# Editing an antibody Fv against a Bartonella heavy-metal-associated domain

The target is a heavy-metal-associated domain-containing protein from unclassified Bartonella.

Target sequence (residues unprefixed): MSENADIVFRVADMTCGHCVKSVTNAIVEALPNAIVKADVASHLVTVSGTQDAAKVKQAIIDADYTPEAV

Starting Fv (prefixes H: and L:, each chain numbered sequentially): VH: EVQLVESGGDLVKPGGSLKLSCAASGFIVYNDRMSWVRQTPDKRLEWVATILPGVDETYYPDTVKGRFTISRDNAKNTLYLQMSSLKSEDTAMYYCTRSERSPDRPLKGFDYWGQGTSVTVSS VL: NIMMTQSPSSLAVSAGEKVTMNCKSSQSLYSSSKGINDLAWYQQKPGQSPKLLIYWASNRYSGVPDRFTGSGSGTDFTLTISSVQTEDLAVYYCHQHLYVSRQTFGGGTKLEIK

Structure prediction before any mutation:
């Protein structure tokens, strides 16, 4: 079990496959080592490979989406 | 039809406070990214506040951070700008703006603007 | 902050003439995650509030005549009016919104019709 928990945000306005790609690309561009799992049905974005939740959050916001901490 | 109607602009003395209102119709304020933009007497435009849809997350430039607070009342479908510690450089026409969002497309900037409300900060 | 510089600050032309005005940013406005430039143009006619004219650097907003063309990418952007009409008398502003917390406008270009 990793010592570092995954970073999770709910992104209610991520409602389509294009939205998933946009959010994923924004996070990876800001944090190149991040691994992103984004699910349209649950609206959850799960990020591993980083501990910088603030930078993940900001990347989602600057991609024009609204994250909420879970 | 989308409408944004600002009110509450007034003449105030430096150090004073003022609360601006923006009554919205034709859409739900809670669902969109809402902002305030001001135009100073020299006609320059300055973004001064944004509130995110569905959450109470807010953003401000350094020029007003700590003095201005954007908020909304969802029952009244109304956006507010609370201004405190007002300075002469805060003299401007204040516009309420909306950034319309389609889920699969980026924001276009400020696609709806109200008519503005005038604030004068003078001794 | 991202500095936005517009030129010229003002110009006067006759109706029917072509007008070009420029907007330069101190850093690239291209968003690879969104696939667009976060650059908008607004038109403000005398006594009116600004109206969105061009979004994503080159897309005309609904109802905007096709004589208005936005172009450019990265740091250099242009608004062109192919055949100026008398109702185009306005100040034109560029706006960058690459980051939610650091939005800035250019100083404007005032267009007058002779």
């Amino acid at each position: 079990m990793s010592e570092n928990a995954d970073i999770v945000f709910r992104v209610a306005d991520m409602t389509c496959g294009h939205c998933v790609k946009s959010v994923t690309n924004a996070i990876v561009e800001a944090l190149p080592n991040a691994i992103v799992k984004a699910d349209v049905a649950s609206h959850l974005v799960t990020v591993s490979g980083t501990q910088d939740a603030a930078k993940v959050k900001q990347a989602i916001i600057d991609a024009d989406y609204t994250p909420e901490a879970v | 039809e989308v409408q944004l109607v600002e009110s509450g602009g007034d003449l105030v003395k430096p150090g004073g406070s003022l609360k601006l209102s923006c009554a919205a119709s034709g859409f739900i304020v809670y669902n969109d990214r809402m902002s305030w933009v001001r135009q100073t007497p020299d006609k320059r435009l300055e973004w001064v506040a944004t509130i995110l849809p569905g959450v109470d997350e807010t953003y401000y430039p350094d020029t007003v951070k700590g003095r201005f607070t954007i908020s909304r009342d969802n029952a009244k479908n109304t956006l507010y700008l609370q201004m405190s510690s007002l300075k002469s450089e805060d003299t401007a026409m204040y516009y309420c703006t909306r950034s319309e969002r389609s889920p699969d497309r980026p924001l276009k900037g400020f696609d709806y603007w109200g008519q503005g409300t005038s604030v004068t900060v003078s001794s | 902050n991202i500095m936005m510089t517009q030129s010229p600050s003002s110009l006067a032309v006759s109706a029917g003439e072509k007008v070009t005005m420029n907007c330069k940013s101190s850093q690239s406005l291209y968003s690879s995650s969104k696939g667009i430039n976060d650059l908008a143009w607004y038109q403000q006619k005398p006594g009116q509030s600004p109206k969105l004219l061009i979004y994503w650097a080159s897309n005309r907003y609904s109802g905007v005549p096709d004589r208005f063309t936005g172009s450019g990418s990265g740091t250099d952007f242009t608004l062109t009016i192919s055949s100026v009409q008398t109702e185009d008398l306005a100040v034109y502003y560029c706006h960058q919104h690459l980051y939610v917390s650091r939005q800035t406008f250019g100083g404007g270009t005032k267009l007058e019709i002779k």

All structures and binding changes here are computed predictions, unconfirmed by measurement.

## H:P103T and L:S33R

Problem: With H:P103T and L:S33R, is predicted binding tighter, looser or the same?

Solution: Looser. In CDR-L1, L:R33 gains a salt bridge to target E29 but gives up serine's backbone hydrogen bond to S22. In CDR-H3, H:T103 and H:R101 both lose hydrogen bonds to Y65. These losses may outweigh the new charge pair, and the starting Fv remains the working design.

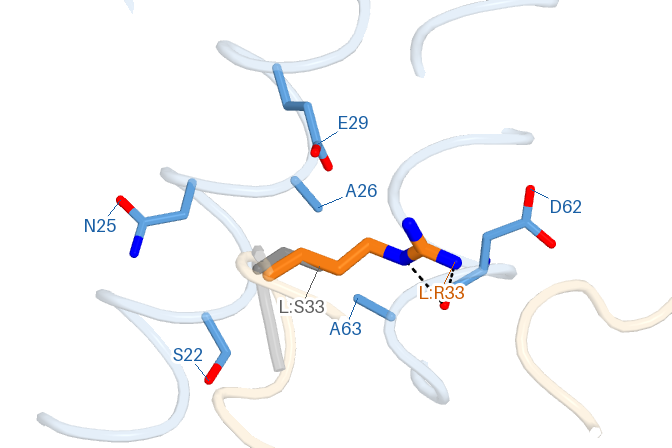
L:S33R near target S22, E29 and D62, with the old side chain gray, the new one orange and target residues blue. In every panel, a dashed line is a polar contact in that particular model; only those that persist from model to model count as bonds in the text.

## H:E57L and H:L107P

Problem: True or false: H:E57L with H:L107P is predicted to favor binding over the working design.

Solution: False; it is expected to disfavor binding greatly. The candidate cannot be placed reliably, so its contacts are unknown. Leucine cannot keep H:E57's salt bridge to target K57, and proline may disturb the backbone through which H:L107 bonds to D64.

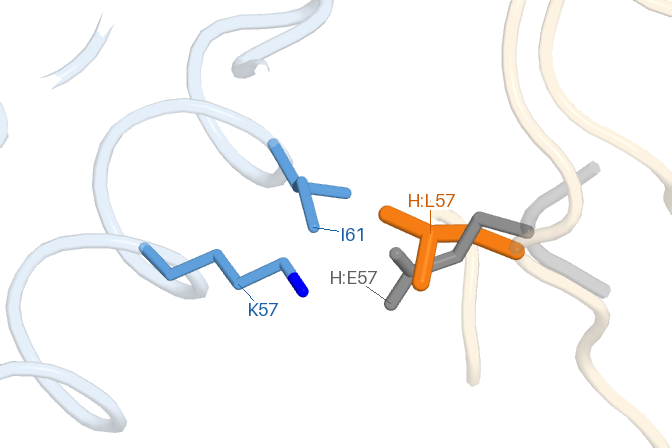
H:E57L with target K57 and I61.

## H:V55H and L:K34Q

Problem: Would H:V55H with L:K34Q make a stronger or weaker candidate?

Solution: Weaker, the prediction suggests. Neutral L:Q34 still hydrogen-bonds to target D64, but lysine's salt bridge is gone, a plausible cost. H:H55 lies against E68 instead of T66, while H:R101 trades its Y65 hydrogen bond for a D13 salt bridge.

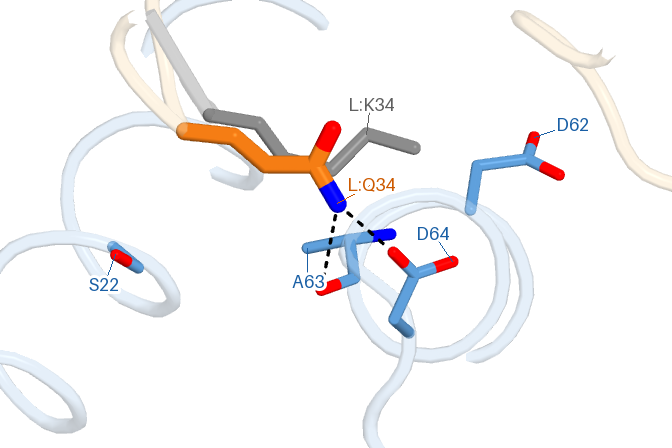
L:K34Q with target D62, A63 and D64.

## H:E100P and L:H97R

Problem: Give a verdict on H:E100P with L:H97R: tighter, looser or unchanged?

Solution: Looser, as modelled. Neither original residue steadily contacts the target, and L:R97 only grazes D64. H:R33 and H:R101 gain salt bridges, but H:R101 loses its D64 packing and Y65 hydrogen bond. Proline may distort CDR-H3 just beside it, though the edits' effects cannot be separated.

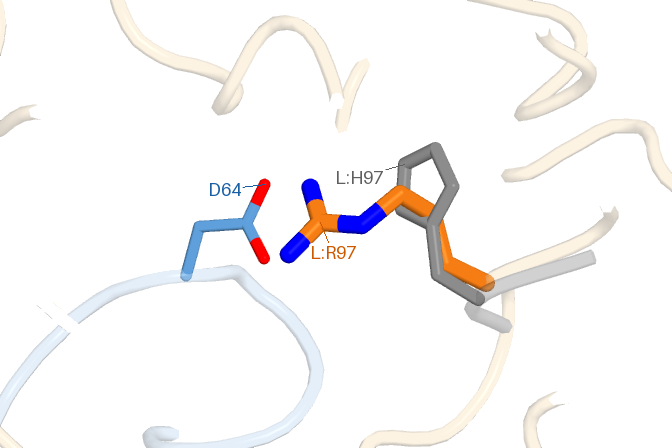
L:H97R with target D64.

## H:L52Y and L:Y99G

Problem: True or false: H:L52Y with L:Y99G would favor binding.

Solution: False; predicted binding is far weaker, with no dependable model of the complex. In the working design, H:L52 rests against target I61 and T66, and L:Y99 against D62. Tyrosine may crowd the first site, while glycine removes the side chain from the second.

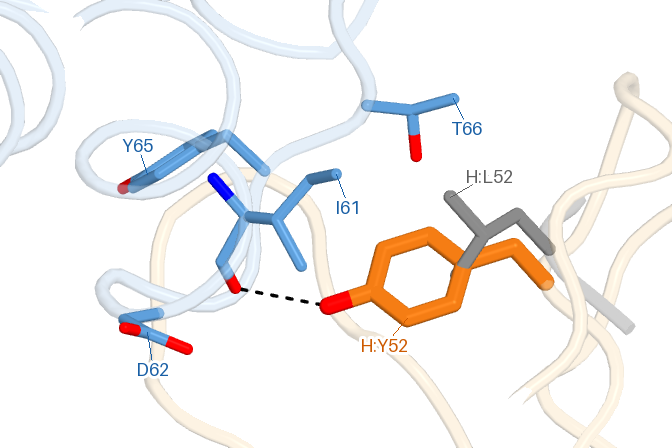
H:L52Y with target I61, D62, Y65 and T66.

## H:R33K and H:L52Y

Problem: Is a candidate carrying H:R33K and H:L52Y stronger or weaker?

Solution: Much weaker in prediction, and its placement is uncertain. H:R33 in CDR-H1 normally hydrogen-bonds to the backbone of target I61; lysine keeps the charge but has less reach. H:L52Y again accompanies a large loss, which suggests crowding without isolating it.

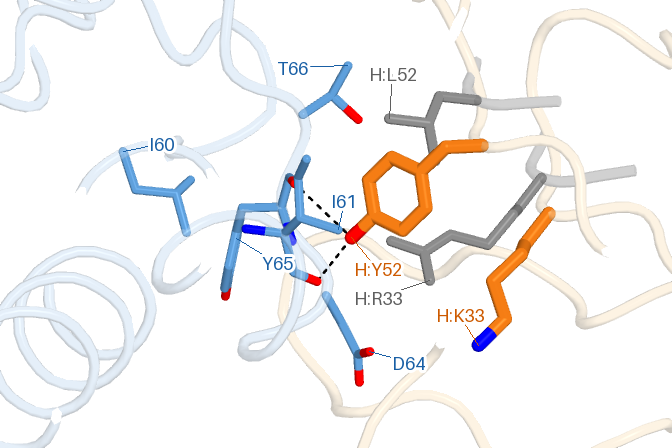
H:L52Y and H:R33K with target I61, D64, Y65 and T66.

## H:Y59F and L:K34I

Problem: Do H:Y59F and L:K34I tighten binding, loosen it or leave it alone?

Solution: They are predicted to loosen it. H:F59 preserves the contact with target I61. L:I34 merely brushes S22, losing lysine's D64 salt bridge and its hydrogen bond to the D62 backbone, so it is the likelier cause.

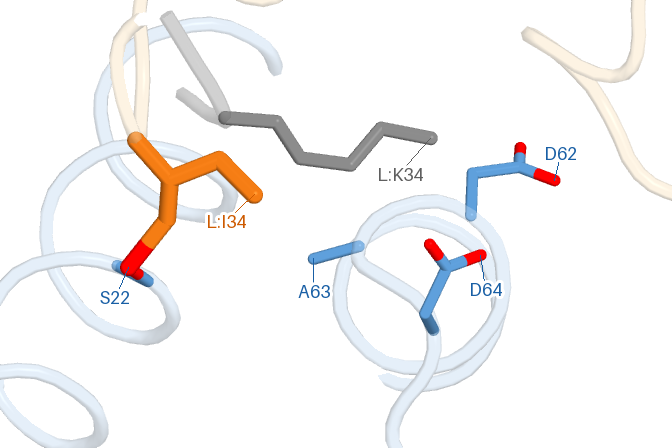
L:K34I with target S22, D62, A63 and D64.

## L:S33A and L:V100T

Problem: True or false: L:S33A with L:V100T would improve on the working design.

Solution: True; computed binding improves. L:A33 retains the backbone hydrogen bond to target S22 and still fits against A26. In CDR-L3, threonine keeps valine's branched shape and contacts while adding a hydroxyl that bonds to D62, which may explain the gain. Both edits enter the working design.

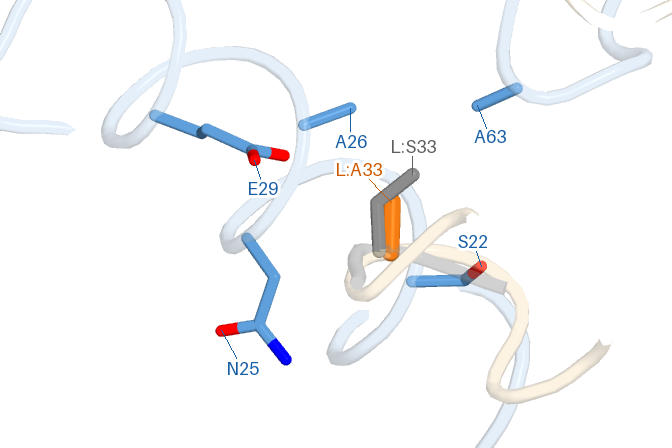
L:S33A with target S22, N25 and A26.

## H:R33K and H:P103V

Problem: Would H:R33K with H:P103V give a stronger or weaker candidate?

Solution: Weaker, by prediction. H:K33 loses the bond to target I61's backbone, and H:V103 loses the bond to Y65. H:R101 also lets go of Y65 while pairing with D13. Proline's rigid ring may help hold CDR-H3 against Y65, since threonine here loses that bond too.

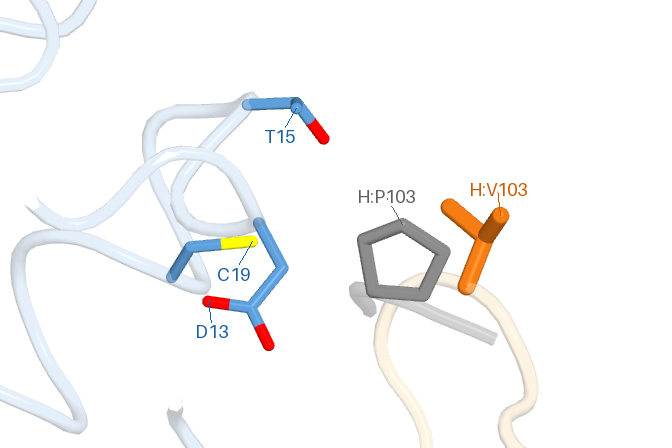
H:P103V with target D13, T15 and C19.

## H:P53L and L:K34V

Problem: What is your verdict on H:P53L with L:K34V: tighter, looser or the same?

Solution: Far looser in prediction, with no trustworthy bound arrangement. Valine cannot reproduce L:K34's salt bridge to target D64. H:P53 only skims T66, but may matter for the shape of CDR-H2.

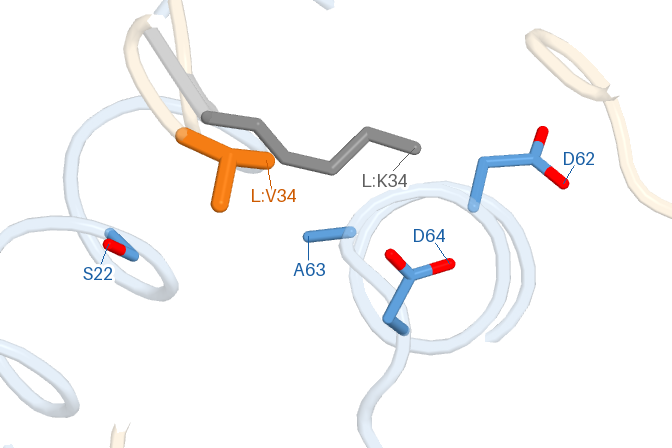
L:K34V with target D62, A63 and D64.

## H:V29I and H:Y59I

Problem: True or false: H:V29I with H:Y59I would favor binding.

Solution: True, as modelled. H:I59 gives up tyrosine's hydrogen bond to target Q58 but keeps its hydrophobic contact with I61. H:I29, like valine, makes no lasting contact. Elsewhere, H:R33 gains a bond to the Y65 backbone, H:E57 settles against K57, and H:R101 exchanges its Y65 bond for a D13 salt bridge. The benefit may therefore be indirect. Both edits carry forward.

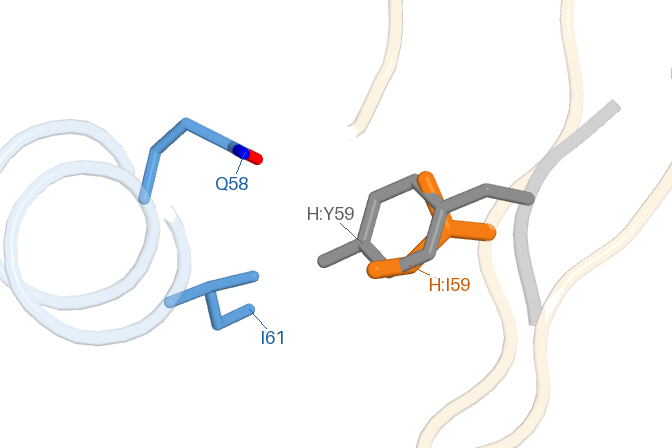
H:Y59I with target Q58 and I61.

## H:L52G and H:L107V

Problem: Do H:L52G and H:L107V make the candidate stronger or weaker?

Solution: Far weaker, the computation suggests. H:V107 keeps leucine's contacts with target D64. H:G52, however, loses I61 and scarcely reaches T66, and H:R33 loses its bonds to the I61 and Y65 backbones. With the tyrosine results, this suggests H:52 needs a medium-sized hydrophobic side chain.

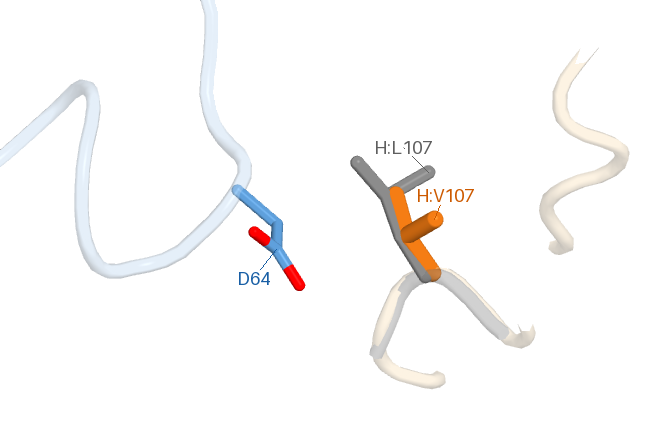
H:L107V with target D64.

## H:L107P and L:A33S

Problem: Is binding tighter, looser or unchanged with H:L107P and L:A33S?

Solution: Predicted binding is much looser. H:P107 still touches target D64 but, lacking an amide hydrogen, loses the backbone bond. H:R33 and L:K34 also lose bonds to the target backbone, despite some new bonds forming. L:S33 keeps its S22 bond, making proline the likelier cause.

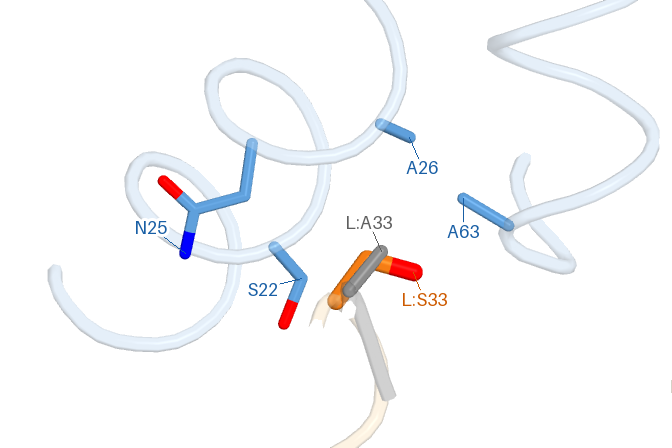
L:A33S with target S22, N25 and A26.

## H:D104I and H:L107E

Problem: True or false: H:D104I with H:L107E would help binding.

Solution: False; modelled binding falls sharply. H:104 makes only glancing contact near target C16 and H18 either way. H:E107 keeps the backbone bond to D64 but brings a negative charge beside it. Repulsion plausibly outweighs H:R33's new salt bridge to D64.

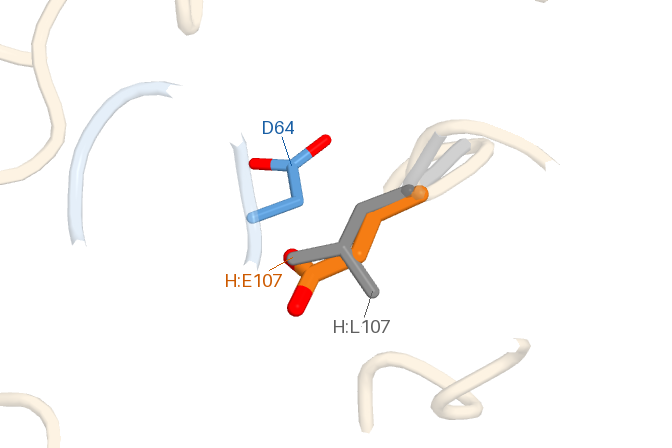
H:L107E with target D64.

## H:P53K and H:P106G

Problem: Would H:P53K with H:P106G be a stronger or weaker candidate?

Solution: Much weaker, as computed. Both positions stay at the fringe, H:53 near target T66 and H:106 near D64. Gains and losses elsewhere are mixed, so contacts do not explain the drop. Removing the prolines may make both loops too flexible.

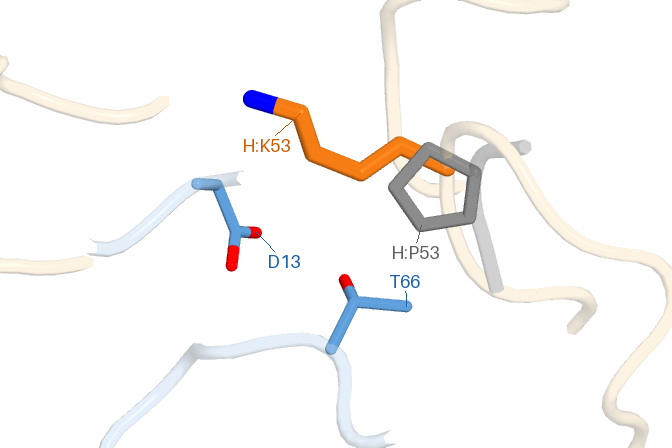
H:P53K with target D13 and T66.

## L:L29V and L:H97R

Problem: Give a verdict on L:L29V with L:H97R: tighter, looser or the same?

Solution: Tighter, by prediction. L:R97 forms a salt bridge to target D64 where histidine has no steady contact, and H:R33 pairs with D64 too. L:T100 gains a bond to Q58 but leaves I61, and L:Y99 leaves D62. L:29 stays off the interface. Added positive charge probably helps; the earlier loss with L:H97R may reflect H:E100P or the different working design. Both edits are kept.

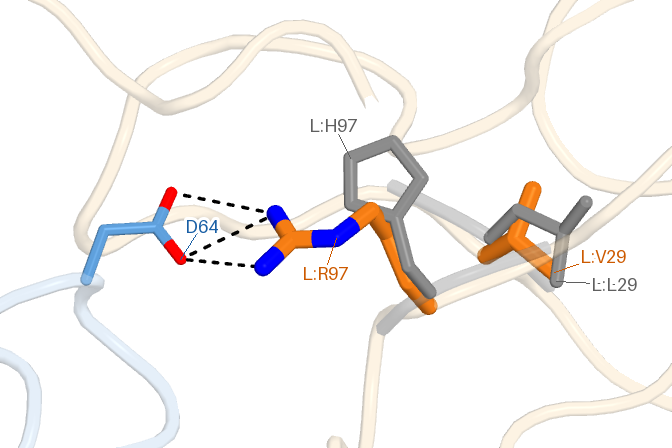
L:H97R and L:L29V with target D64.

## What the target wants from a binder

The best design carries H:V29I, H:Y59I, L:L29V, L:S33A, L:H97R and L:V100T. It is predicted to bind far better than the start, with a confidently modelled interface.

Final sequence: VH: EVQLVESGGDLVKPGGSLKLSCAASGFIIYNDRMSWVRQTPDKRLEWVATILPGVDETIYPDTVKGRFTISRDNAKNTLYLQMSSLKSEDTAMYYCTRSERSPDRPLKGFDYWGQGTSVTVSS VL: NIMMTQSPSSLAVSAGEKVTMNCKSSQSVYSSAKGINDLAWYQQKPGQSPKLLIYWASNRYSGVPDRFTGSGSGTDFTLTISSVQTEDLAVYYCHQRLYTSRQTFGGGTKLEIK

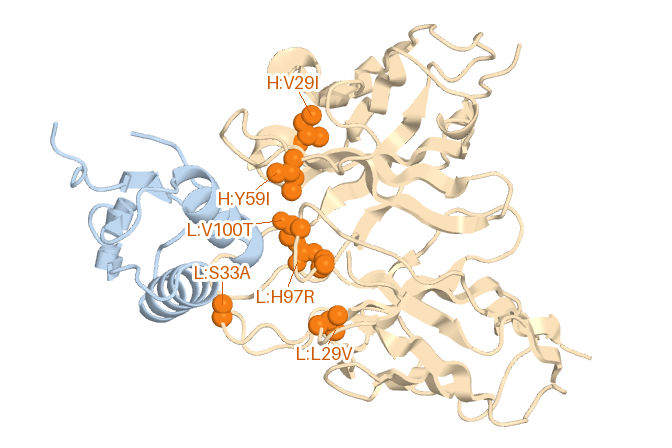
The final complex, with the target pale blue, the binder pale orange and side chains changed from the start as orange spheres.

The predictions favor positive charge around target D64, from H:R33, L:K34 and L:R97, alongside a backbone hydrogen bond from H:L107. They favor aliphatic H:L52 and H:I59 against I61, small L:A33 beside S22 and A26, and the L:T100 hydroxyl near D62. H:E57 and H:R101 complement K57 and D13, while H:P103 bonds to Y65.

Because the edits come in pairs, individual preferences remain inferences. The predictions argue against neutral residues at L:34, lysine at H:33, proline or glutamate at H:107, and glycine or tyrosine at H:52. They also favor keeping the existing heavy-chain loop prolines, even those that hardly contact the target.